# Substitutions in a minibinder against a thiosulfate:glutathione sulfurtransferase-like protein

The target was a thiosulfate:glutathione sulfurtransferase-like protein from Percomorphaceae.

Target sequence: MMLSSVLARNFCQVSAVLRRTTFESACRTITTSSPKYGDNEVTYLQLKTMLSKHDIQLFDVRNPDEYQAGHISDAVNIPLGKLEESLKLSPEHFEQKFKVKAPGKDDDNIVFQCKSGNRSLKALGIAYQLGFSRARHYKGGYTEWVEKKGK

Starting binder: QSPAERAMEIMRIIAKYLAEGKYDEVVEVIAKNFGGFENHRLIMYLMIKELAKRMEYYGLSVEELKEKVKKKNPKVYKLLKIFLGPQ

Backbone model:
């Protein structure tokens, strides 16, 4: 009787964990954070304003060689393939690795950027699944930044 | 109903059909519903990532799924290709 009860309880706990998905967590974040999907983007002008006020945590998710060839001022390079593990670092290890403070999960000034918006969209999905519910991305990317003279 | 709420409902249906081995029904749900997220690319990415994860759990071929979807809805197939293709 007692052993059956323990096994049943453990099975229910395992089943609940196995059925929970990061997909549904990310969807709840989108629903809670913004009534409209487009509110998770920043425009070129918004990005300029955030940069001029030094009110931004800008992460360039391109490969290091792309970043070294030219990047937005103040952008920190975290290649997309390293992003999940980097965002999971303790704040102390993040700061040691990237030389900036780790982003907080409630921060509203986290912006991901890449060349043309595809990789940064994936970065945003990763961030939402990790609980960075107010993160946004710069859809126009480095291509638009250079086209508009980045000033 | 928000696009995120619709997406969760669709993916629960897909998860149920996958668990039941009803793969033709999975293809039908994708072909019929994923086009509605063309303008919600973040949600679309999350749906496709979850689909791929669940298919891997069951040992199912994403490439076979893509080909079956192509026959039913070429427009949805193109959307799948964007998010499942190499970078």
């Amino acid at each position: 009787m007692m052993l059956s009860s323990v096994l049943a309880r453990n099975f229910c706990q395992v089943s609940a964990v196995l059925r929970r998905t990061t997909f549904e967590s990310a969807c709840r974040t989108i629903t809670t954070s913004s009534p409209k999907y487009g509110d998770n983007e920043v425009t070129y002008l918004q990005l300029k304003t955030m940069l001029s006020k030094h009110d931004i945590q800008l992460f360039d998710v391109r490969n290091p060689d792309e970043y070294q060839a030219g990047h937005i001022s103040d952008a920190v390079n975290i290649p997309l393939g390293k992003l999940e593990e980097s965002l999971k670092l303790s704040p102390e290890h993040f700061e040691q690795k990237f030389k900036v403070k780790a982003p907080g999960k409630d921060d509203d000034n986290i912006v991901f950027q890449c060349k043309s918006g595809n990789r940064s969209l994936k970065a945003l999905g990763i961030a939402y699944q990790l609980g960075f519910s107010r993160a946004r991305h710069y859809k126009g990317g480095y291509t638009e930044w250079v086209e508009k003279k980045g000033k | 109903q928000s696009p995120a709420e619709r997406a969760m409902e669709i993916m629960r249906i897909i998860a149920k059909y996958l668990a039941e081995g009803k793969y033709d029904e999975v293809v039908e749900v994708i072909a019929k519903n994923f086009g509605g997220f063309e303008n919600h690319r973040l949600i679309m990415y999350l749906m496709i990532k979850e689909l791929a994860k669940r298919m891997e759990y069951y040992g199912l071929s994403v490439e076979e799924l893509k080909e079956k979807v192509k026959k039913k809805n070429p427009k949805v197939y193109k959307l799948l290709k964007i998010f499942l293709g190499p970078q």

All structures, and all gains, losses and ties, are computed estimates rather than measurements.

## p.Arg41Pro + p.Gln87Asp

Binder Arg41, in helix 3, grazed target Tyr37, Asn118 and Leu121, while the terminal Gln87 brushed target Arg119 and Lys122. The pair was predicted to strengthen binding and became the template, the design on which further trials were built. The binder shifted, setting Pro41 against target Leu121, Leu124 and Tyr128, while Asp87 met target Gly81 and formed a salt bridge with Lys122. A compact ring on a hydrophobic patch and an acid beside a lysine could each have helped.

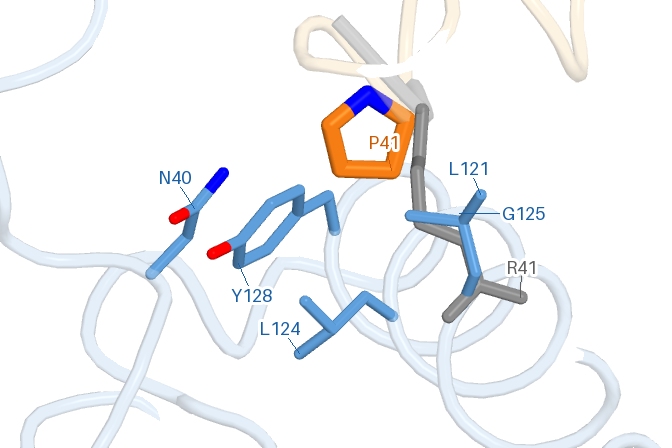
p.Arg41Pro near target Leu121, Leu124 and Tyr128, with the old side chain gray, the new one orange and target residues blue. Dashes in these pictures mark polar contacts in a single prediction; some don't hold up in repeat predictions, and the text doesn't count them.

## p.Met47Ser

Met47, in binder helix 3, rested against target Phe23. Serine was predicted to be harmless but no improvement, so the template stayed. It hardly reached the ring, suggesting that the methionine contact was dispensable.

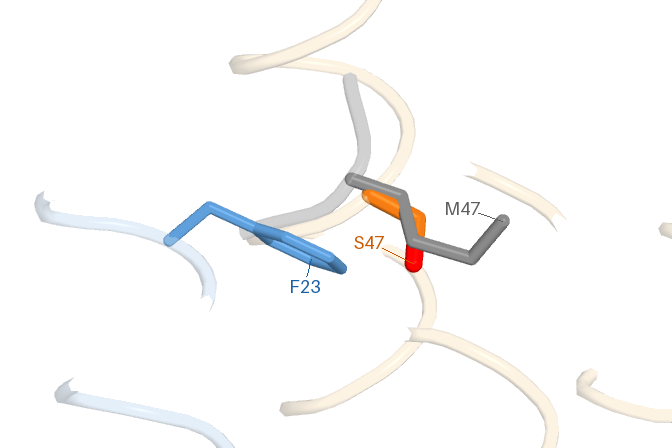
p.Met47Ser beside target Phe23.

## p.Ala15Leu + p.Asn39Gln + p.Arg54Glu + p.Asp87Gln

Binder Ala15 had no regular partner, Asn39 skimmed target Asn40, and Arg54 skimmed target Arg20. Asp87 held the salt bridge to target Lys122. The predicted effect was negative. Leu15 reached target Arg20 and Glu54 paired with target Arg19, but the Lys122 bridge disappeared, and binder Pro41 left target Leu124 and Tyr128. Those losses may have outweighed the gains.

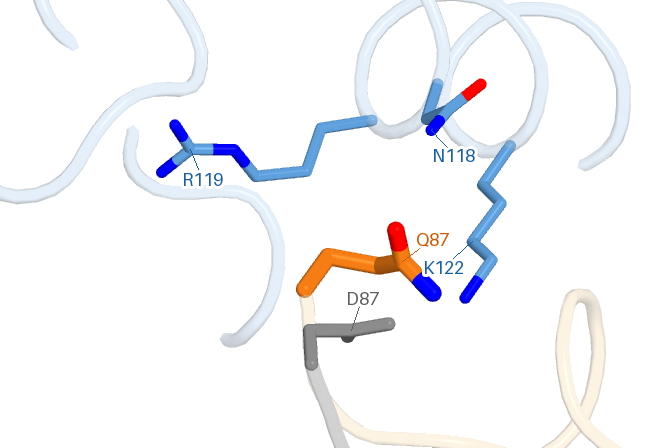
p.Asp87Gln near target Asn118, Arg119 and Lys122.

## p.Gly21Lys + p.His40Tyr + p.Met47Ser + p.Ile48Ser

Of these binder residues, only Met47 had a consistent partner, target Phe23. Gly21 and His40 lay in loops, and Ile48 in helix 3. The set was predicted to boost binding greatly and was adopted as the template. Tyr40 lightly touched target Lys36, Ser47 kept only slight contact with Phe23, and Lys21 and Ser48 stayed clear of the target. These contacts did not explain the gain, and p.Met47Ser alone had been neutral.

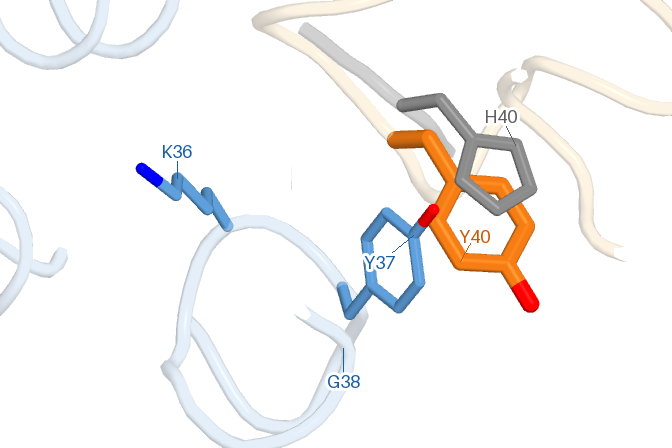
p.His40Tyr near target Lys36, Tyr37 and Gly38.

## p.Pro41Val + p.Ile43Val + p.Lys49Leu + p.Phe83Tyr

In binder helix 3, Pro41 covered target Leu121, Leu124 and Tyr128, Ile43 grazed target Ile30, and Lys49 hydrogen-bonded to target Gln129. Phe83, in helix 5, lay against target Leu121 and Lys122. By the model, this variant was far less likely to bind, and it could not be placed reliably. Leucine cannot make the lysine's hydrogen bond, but disturbed packing around target Leu121 was also a plausible cause.

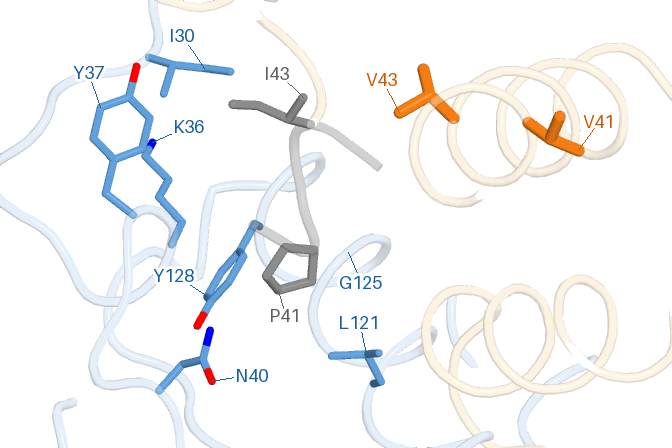
p.Pro41Val + p.Ile43Val near target Ile30, Leu121 and Tyr128.

## p.Pro3Met + p.Ala4Asp + p.Glu38Ala + p.Phe83Lys

Binder Ala4, in helix 1, sat against target Cys27 and Ile30, and Phe83 against target Leu121 and Lys122. Pro3 and Glu38 had no lasting partners. The substitutions were predicted to be very harmful, and no dependable complex emerged. They put charges at nonpolar contacts, including a lysine next to target Lys122, which may have been costly.

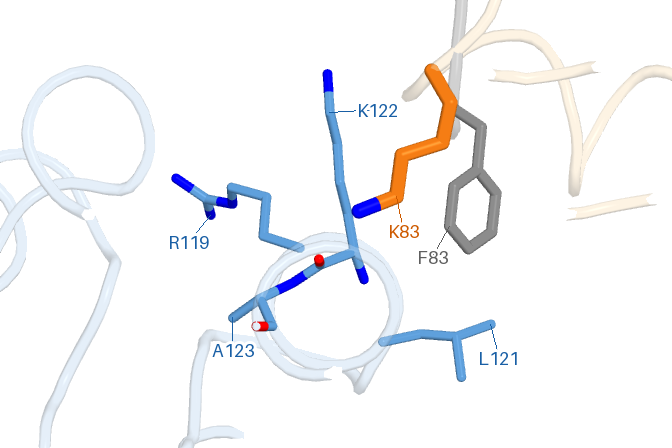
p.Phe83Lys near target Arg119, Leu121 and Lys122.

## p.Tyr45Ile + p.Ile82Tyr

Tyr45, in binder helix 3, spread over target Gly125, Ile126 and Gln129, while Ile82, in helix 5, met target Asn118. Binding was predicted to weaken sharply, leaving the arrangement of the chains uncertain. Isoleucine may have covered the target helix less well than a flat ring, or Tyr82 may have crowded its site.

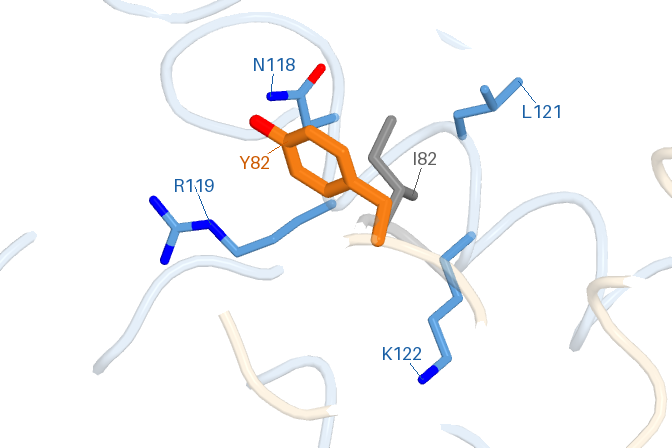
p.Ile82Tyr near target Asn118, Arg119 and Lys122.

## p.Leu46Ala + p.Phe83Leu

Binder Leu46, in helix 3, contacted target Phe23, Ala26 and Gln129, and Phe83 contacted target Leu121 and Lys122. The predicted effect was strongly negative, with no trustworthy placement. Both side chains became smaller, probably giving up buried hydrophobic surface, though their shares of the loss could not be separated.

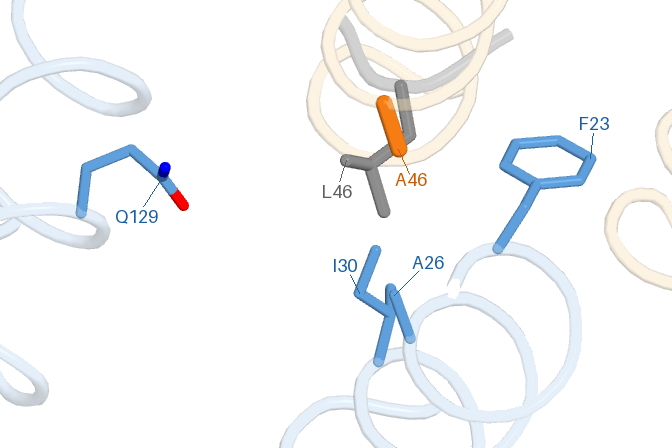
p.Leu46Ala near target Phe23, Ala26, Ile30 and Gln129.

## p.Ala4Met + p.Met8Arg + p.Lys53Asp + p.Arg54Gln

In binder helix 1, Ala4 adjoined target Cys27 and Ile30, and Met8 lay along target Glu24, Cys27 and Arg28. Lys53 and Arg54 only brushed target Arg19 and Arg20, respectively. The set was predicted to diminish binding severely, and the model found no convincing fit. Met4 may have been too bulky, and Arg8 may have been repelled by target Arg28.

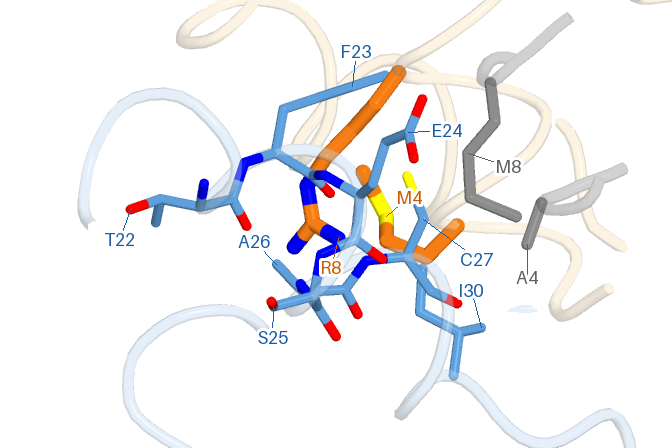
p.Met8Arg + p.Ala4Met near target Glu24, Cys27 and Ile30.

## p.Glu50Trp + p.Ile82Glu

Binder Glu50, in helix 3, leaned on target Phe23, and Ile82 on target Asn118. The model rated this pair much less likely to bind. Trp50 still met Phe23, and Glu82 contacted target Asn118 and Arg119, with a backbone hydrogen bond to Lys122. However, the binder lost the links from Ala4 to target Ile30, Lys49 to target Gln129, and Asp87 to target Leu80. The new residues may have been accommodated at the expense of the wider fit.

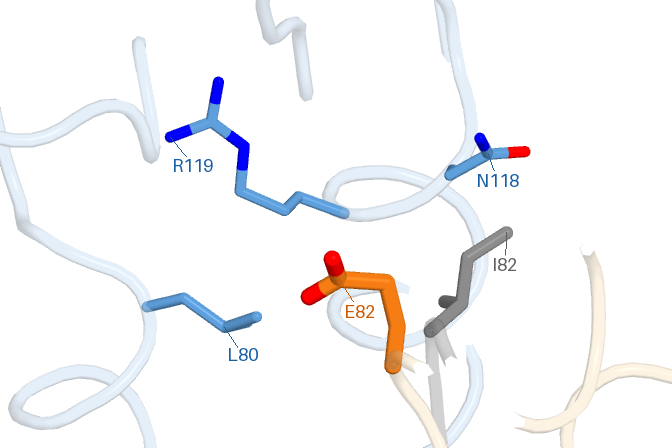
p.Ile82Glu near target Leu80, Asn118 and Arg119.

## p.Ala4Phe + p.Pro41Trp

Both binder residues were small and in direct contact, Ala4 with target Cys27 and Ile30, and Pro41 with target Leu121, Leu124 and Tyr128. The aromatic pair was predicted to be highly harmful, and the binding mode was unresolved. One or both rings probably exceeded the available space, despite the hydrophobic surroundings.

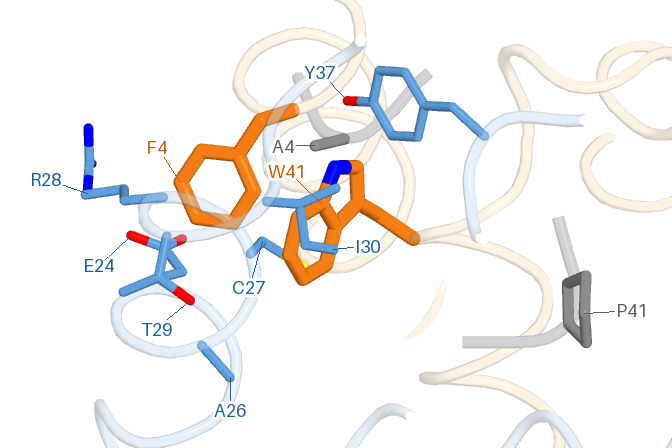
p.Pro41Trp + p.Ala4Phe near target Cys27, Ile30 and Tyr37.

## p.Arg12Asn + p.Tyr40Ser + p.Leu46Thr + p.Leu79Gln

Binder Arg12, in helix 1, formed a salt bridge with target Glu24, and Tyr40 grazed target Lys36. Leu46 met target Phe23, Ala26 and Gln129, while Leu79 had no stable partner. These substitutions were predicted to weaken binding. Asn12 and Ser40 were out of contact, and Gln79 just reached target Asn118 and Leu121. Thr46 kept Phe23 and Ala26, but both it and binder Lys49 lost Gln129. The missing salt bridge and reduced packing were likely contributors.

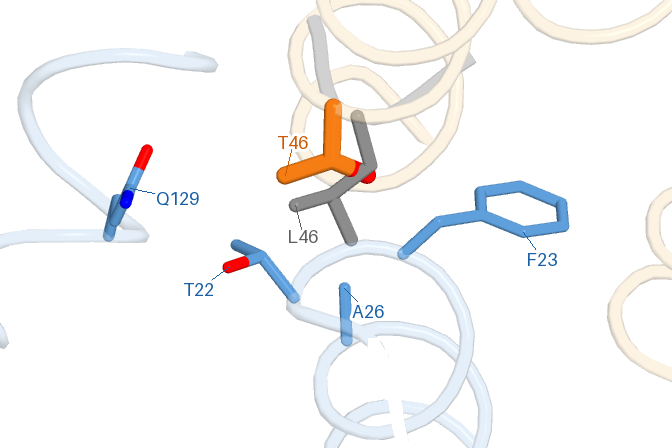
p.Leu46Thr near target Phe23, Ala26 and Gln129.

## p.Tyr45Gly

The ring of binder Tyr45 lay across target Gly125, Ile126 and Gln129. Removing it was predicted to diminish binding drastically, and the binder could no longer be positioned with confidence. As a lone substitution, this tied the loss to position 45. Glycine probably both emptied the contact and loosened helix 3.

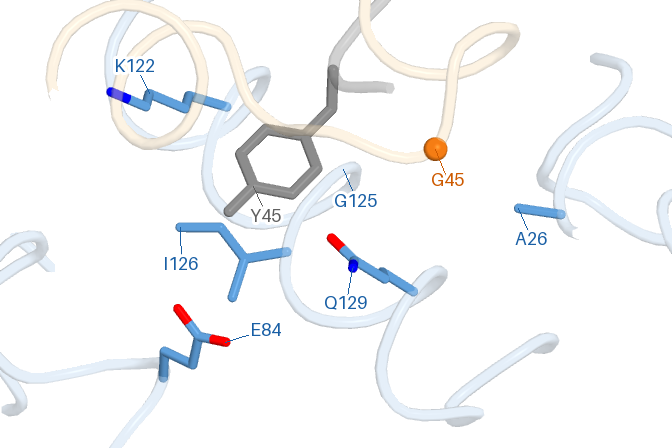
p.Tyr45Gly near target Gly125, Ile126 and Gln129.

## p.Met8Ala + p.Ser47Met + p.Glu50His + p.Lys53Glu

Binder Met8 spanned target Glu24, Cys27 and Arg28. Glu50 rested on target Phe23, which Ser47 only skimmed, and Lys53 brushed target Arg19. The combination was predicted to be harmful. Ala8 retained only Glu24, Met47 regained Phe23, His50 turned to Arg19, and Glu53 remained marginal. Binder Lys49 also lost its hydrogen bond. Reduced packing at position 8 was one plausible cause.

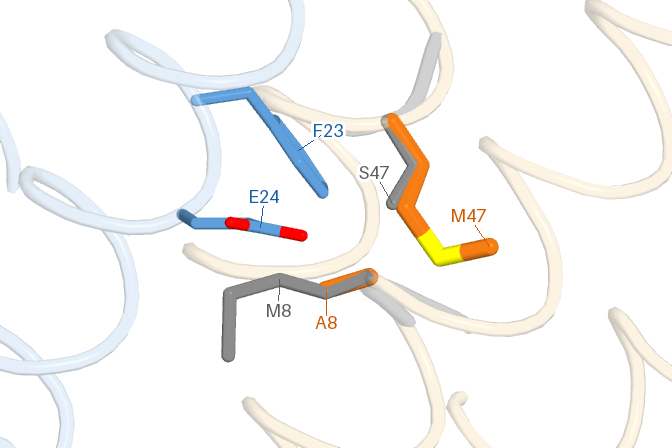
p.Met8Ala + p.Ser47Met near target Phe23 and Glu24.

## p.Ser47Leu

Binder Ser47 sat at the edge of target Phe23. Leucine was predicted to leave binding about the same and was not kept. It made fuller contact with the ring, while the hydrogen bond from binder Lys49 to target Gln129 disappeared. Either these effects offset each other or neither mattered much.

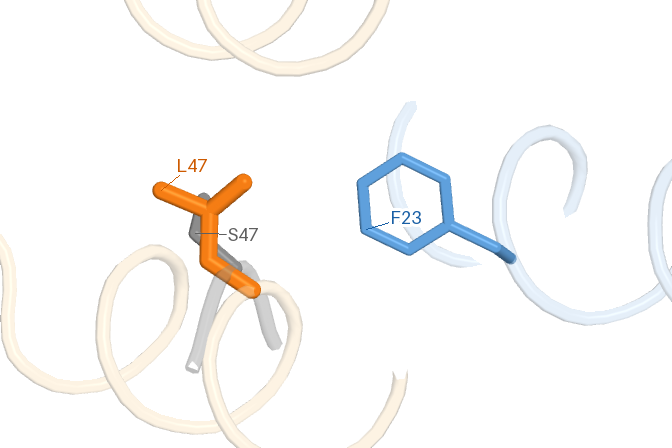
p.Ser47Leu beside target Phe23.

## p.Leu42Phe + p.Ile82Thr

Leu42, in binder helix 3, nestled among target Ile30, Tyr128 and Gln129, and Ile82 met target Asn118. By the model, binding became far less likely, with no credible docking arrangement. Phenylalanine may have overfilled the space between target helices, while threonine offered less nonpolar surface at position 82.

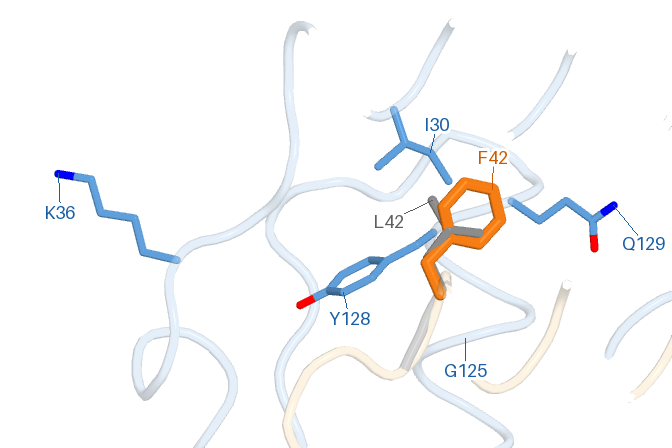
p.Leu42Phe near target Ile30, Tyr128 and Gln129.

## p.Ala4Thr + p.Met11Phe + p.Leu46Gly + p.Ile82Pro

Binder Ala4 touched target Cys27 and Ile30, and Ile82 touched target Asn118. Met11 and Leu46 shared target Phe23, with Leu46 also reaching Ala26 and Gln129. The predicted effect was severely negative, and the complex was poorly defined. Glycine and proline within helices may have destabilized the binder, besides changing its packing.

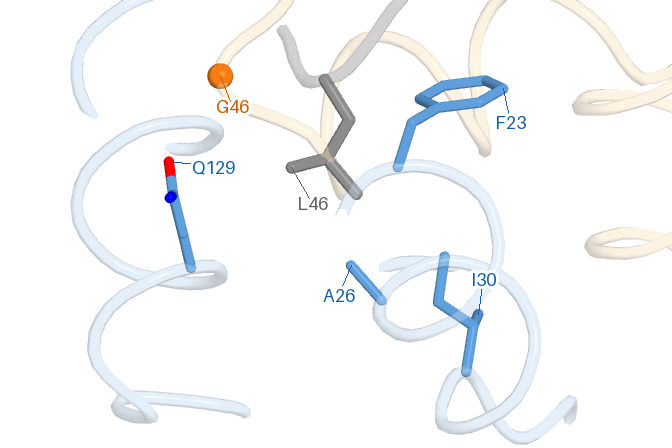
p.Leu46Gly near target Phe23, Ala26, Ile30 and Gln129.

## p.Gly85Asp

Gly85, in the binder's tail, made glancing contact with target Lys122. Aspartate was predicted to be helpful and entered the template. Its own contact remained slight, but binder Asp87 now nestled against Lys122 in addition to their salt bridge. The extra negative charge or a less flexible backbone may have settled the tail beside the lysine.

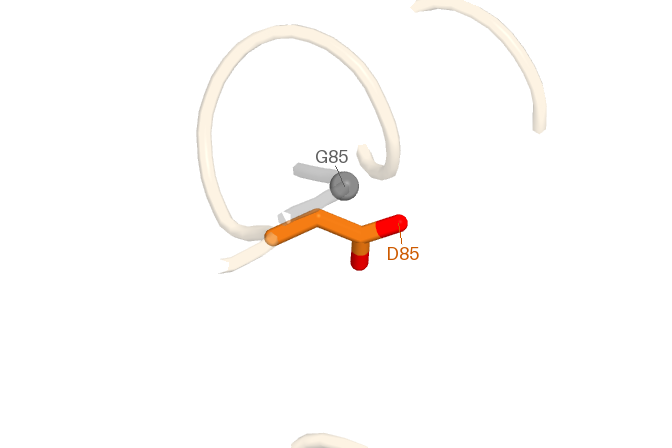
p.Gly85Asp in the binder's tail.

## The resulting design

The best design carried p.Gly21Lys + p.His40Tyr + p.Arg41Pro + p.Met47Ser + p.Ile48Ser + p.Gly85Asp + p.Gln87Asp. It was predicted to bind far better than the starting binder, with a confidently modelled interface.

Final binder: QSPAERAMEIMRIIAKYLAEKKYDEVVEVIAKNFGGFENYPLIMYLSSKELAKRMEYYGLSVEELKEKVKKKNPKVYKLLKIFLDPD

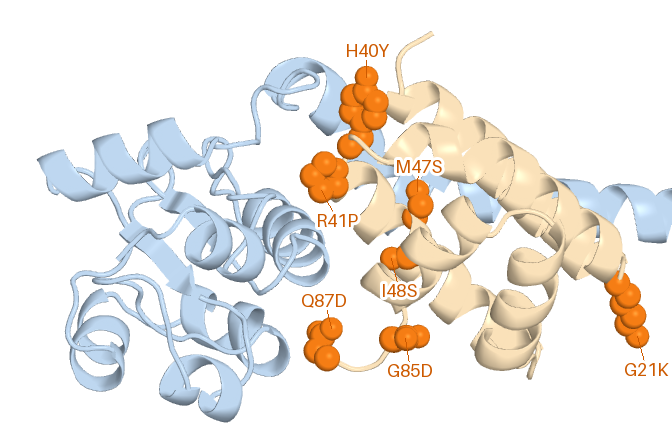
The final complex, with the target pale blue, the binder pale orange and side chains that differ from the start as orange spheres.

## What the target wants from a binder

The predictions favored closely fitted, largely hydrophobic packing from binder helix 3. That meant a compact Pro41 on target Leu121, Leu124 and Tyr128, an aromatic Tyr45 over target Gly125 and Ile126, and leucines at 42 and 46 between the target's Phe23–Ile30 stretch and its Gln129. Of these, only position 45 was tested alone.

On one flank, the favored binder had a small Ala4 at target Cys27, flexible methionines at 8 and 11 along the same target helix, and Arg12 paired with target Glu24. On the other, it had hydrophobic Ile82 and Phe83 against target Asn118, Leu121 and Lys122, followed by acids at 85 and 87 near Lys122. Binder position 47 tolerated serine, methionine or leucine, and the Lys49 hydrogen bond did not appear essential. Lys21, Tyr40 and Ser48 came with the largest predicted gain, though their individual roles remained unknown.

The predictions disfavored removing the binder's Tyr45 ring. Less certainly, since these changes came in groups, they also disfavored bulk at 4, 41 and 42, smaller residues at 8 and 46, charges at 4, 82 and 83, and new glycines or prolines in the middle of helices.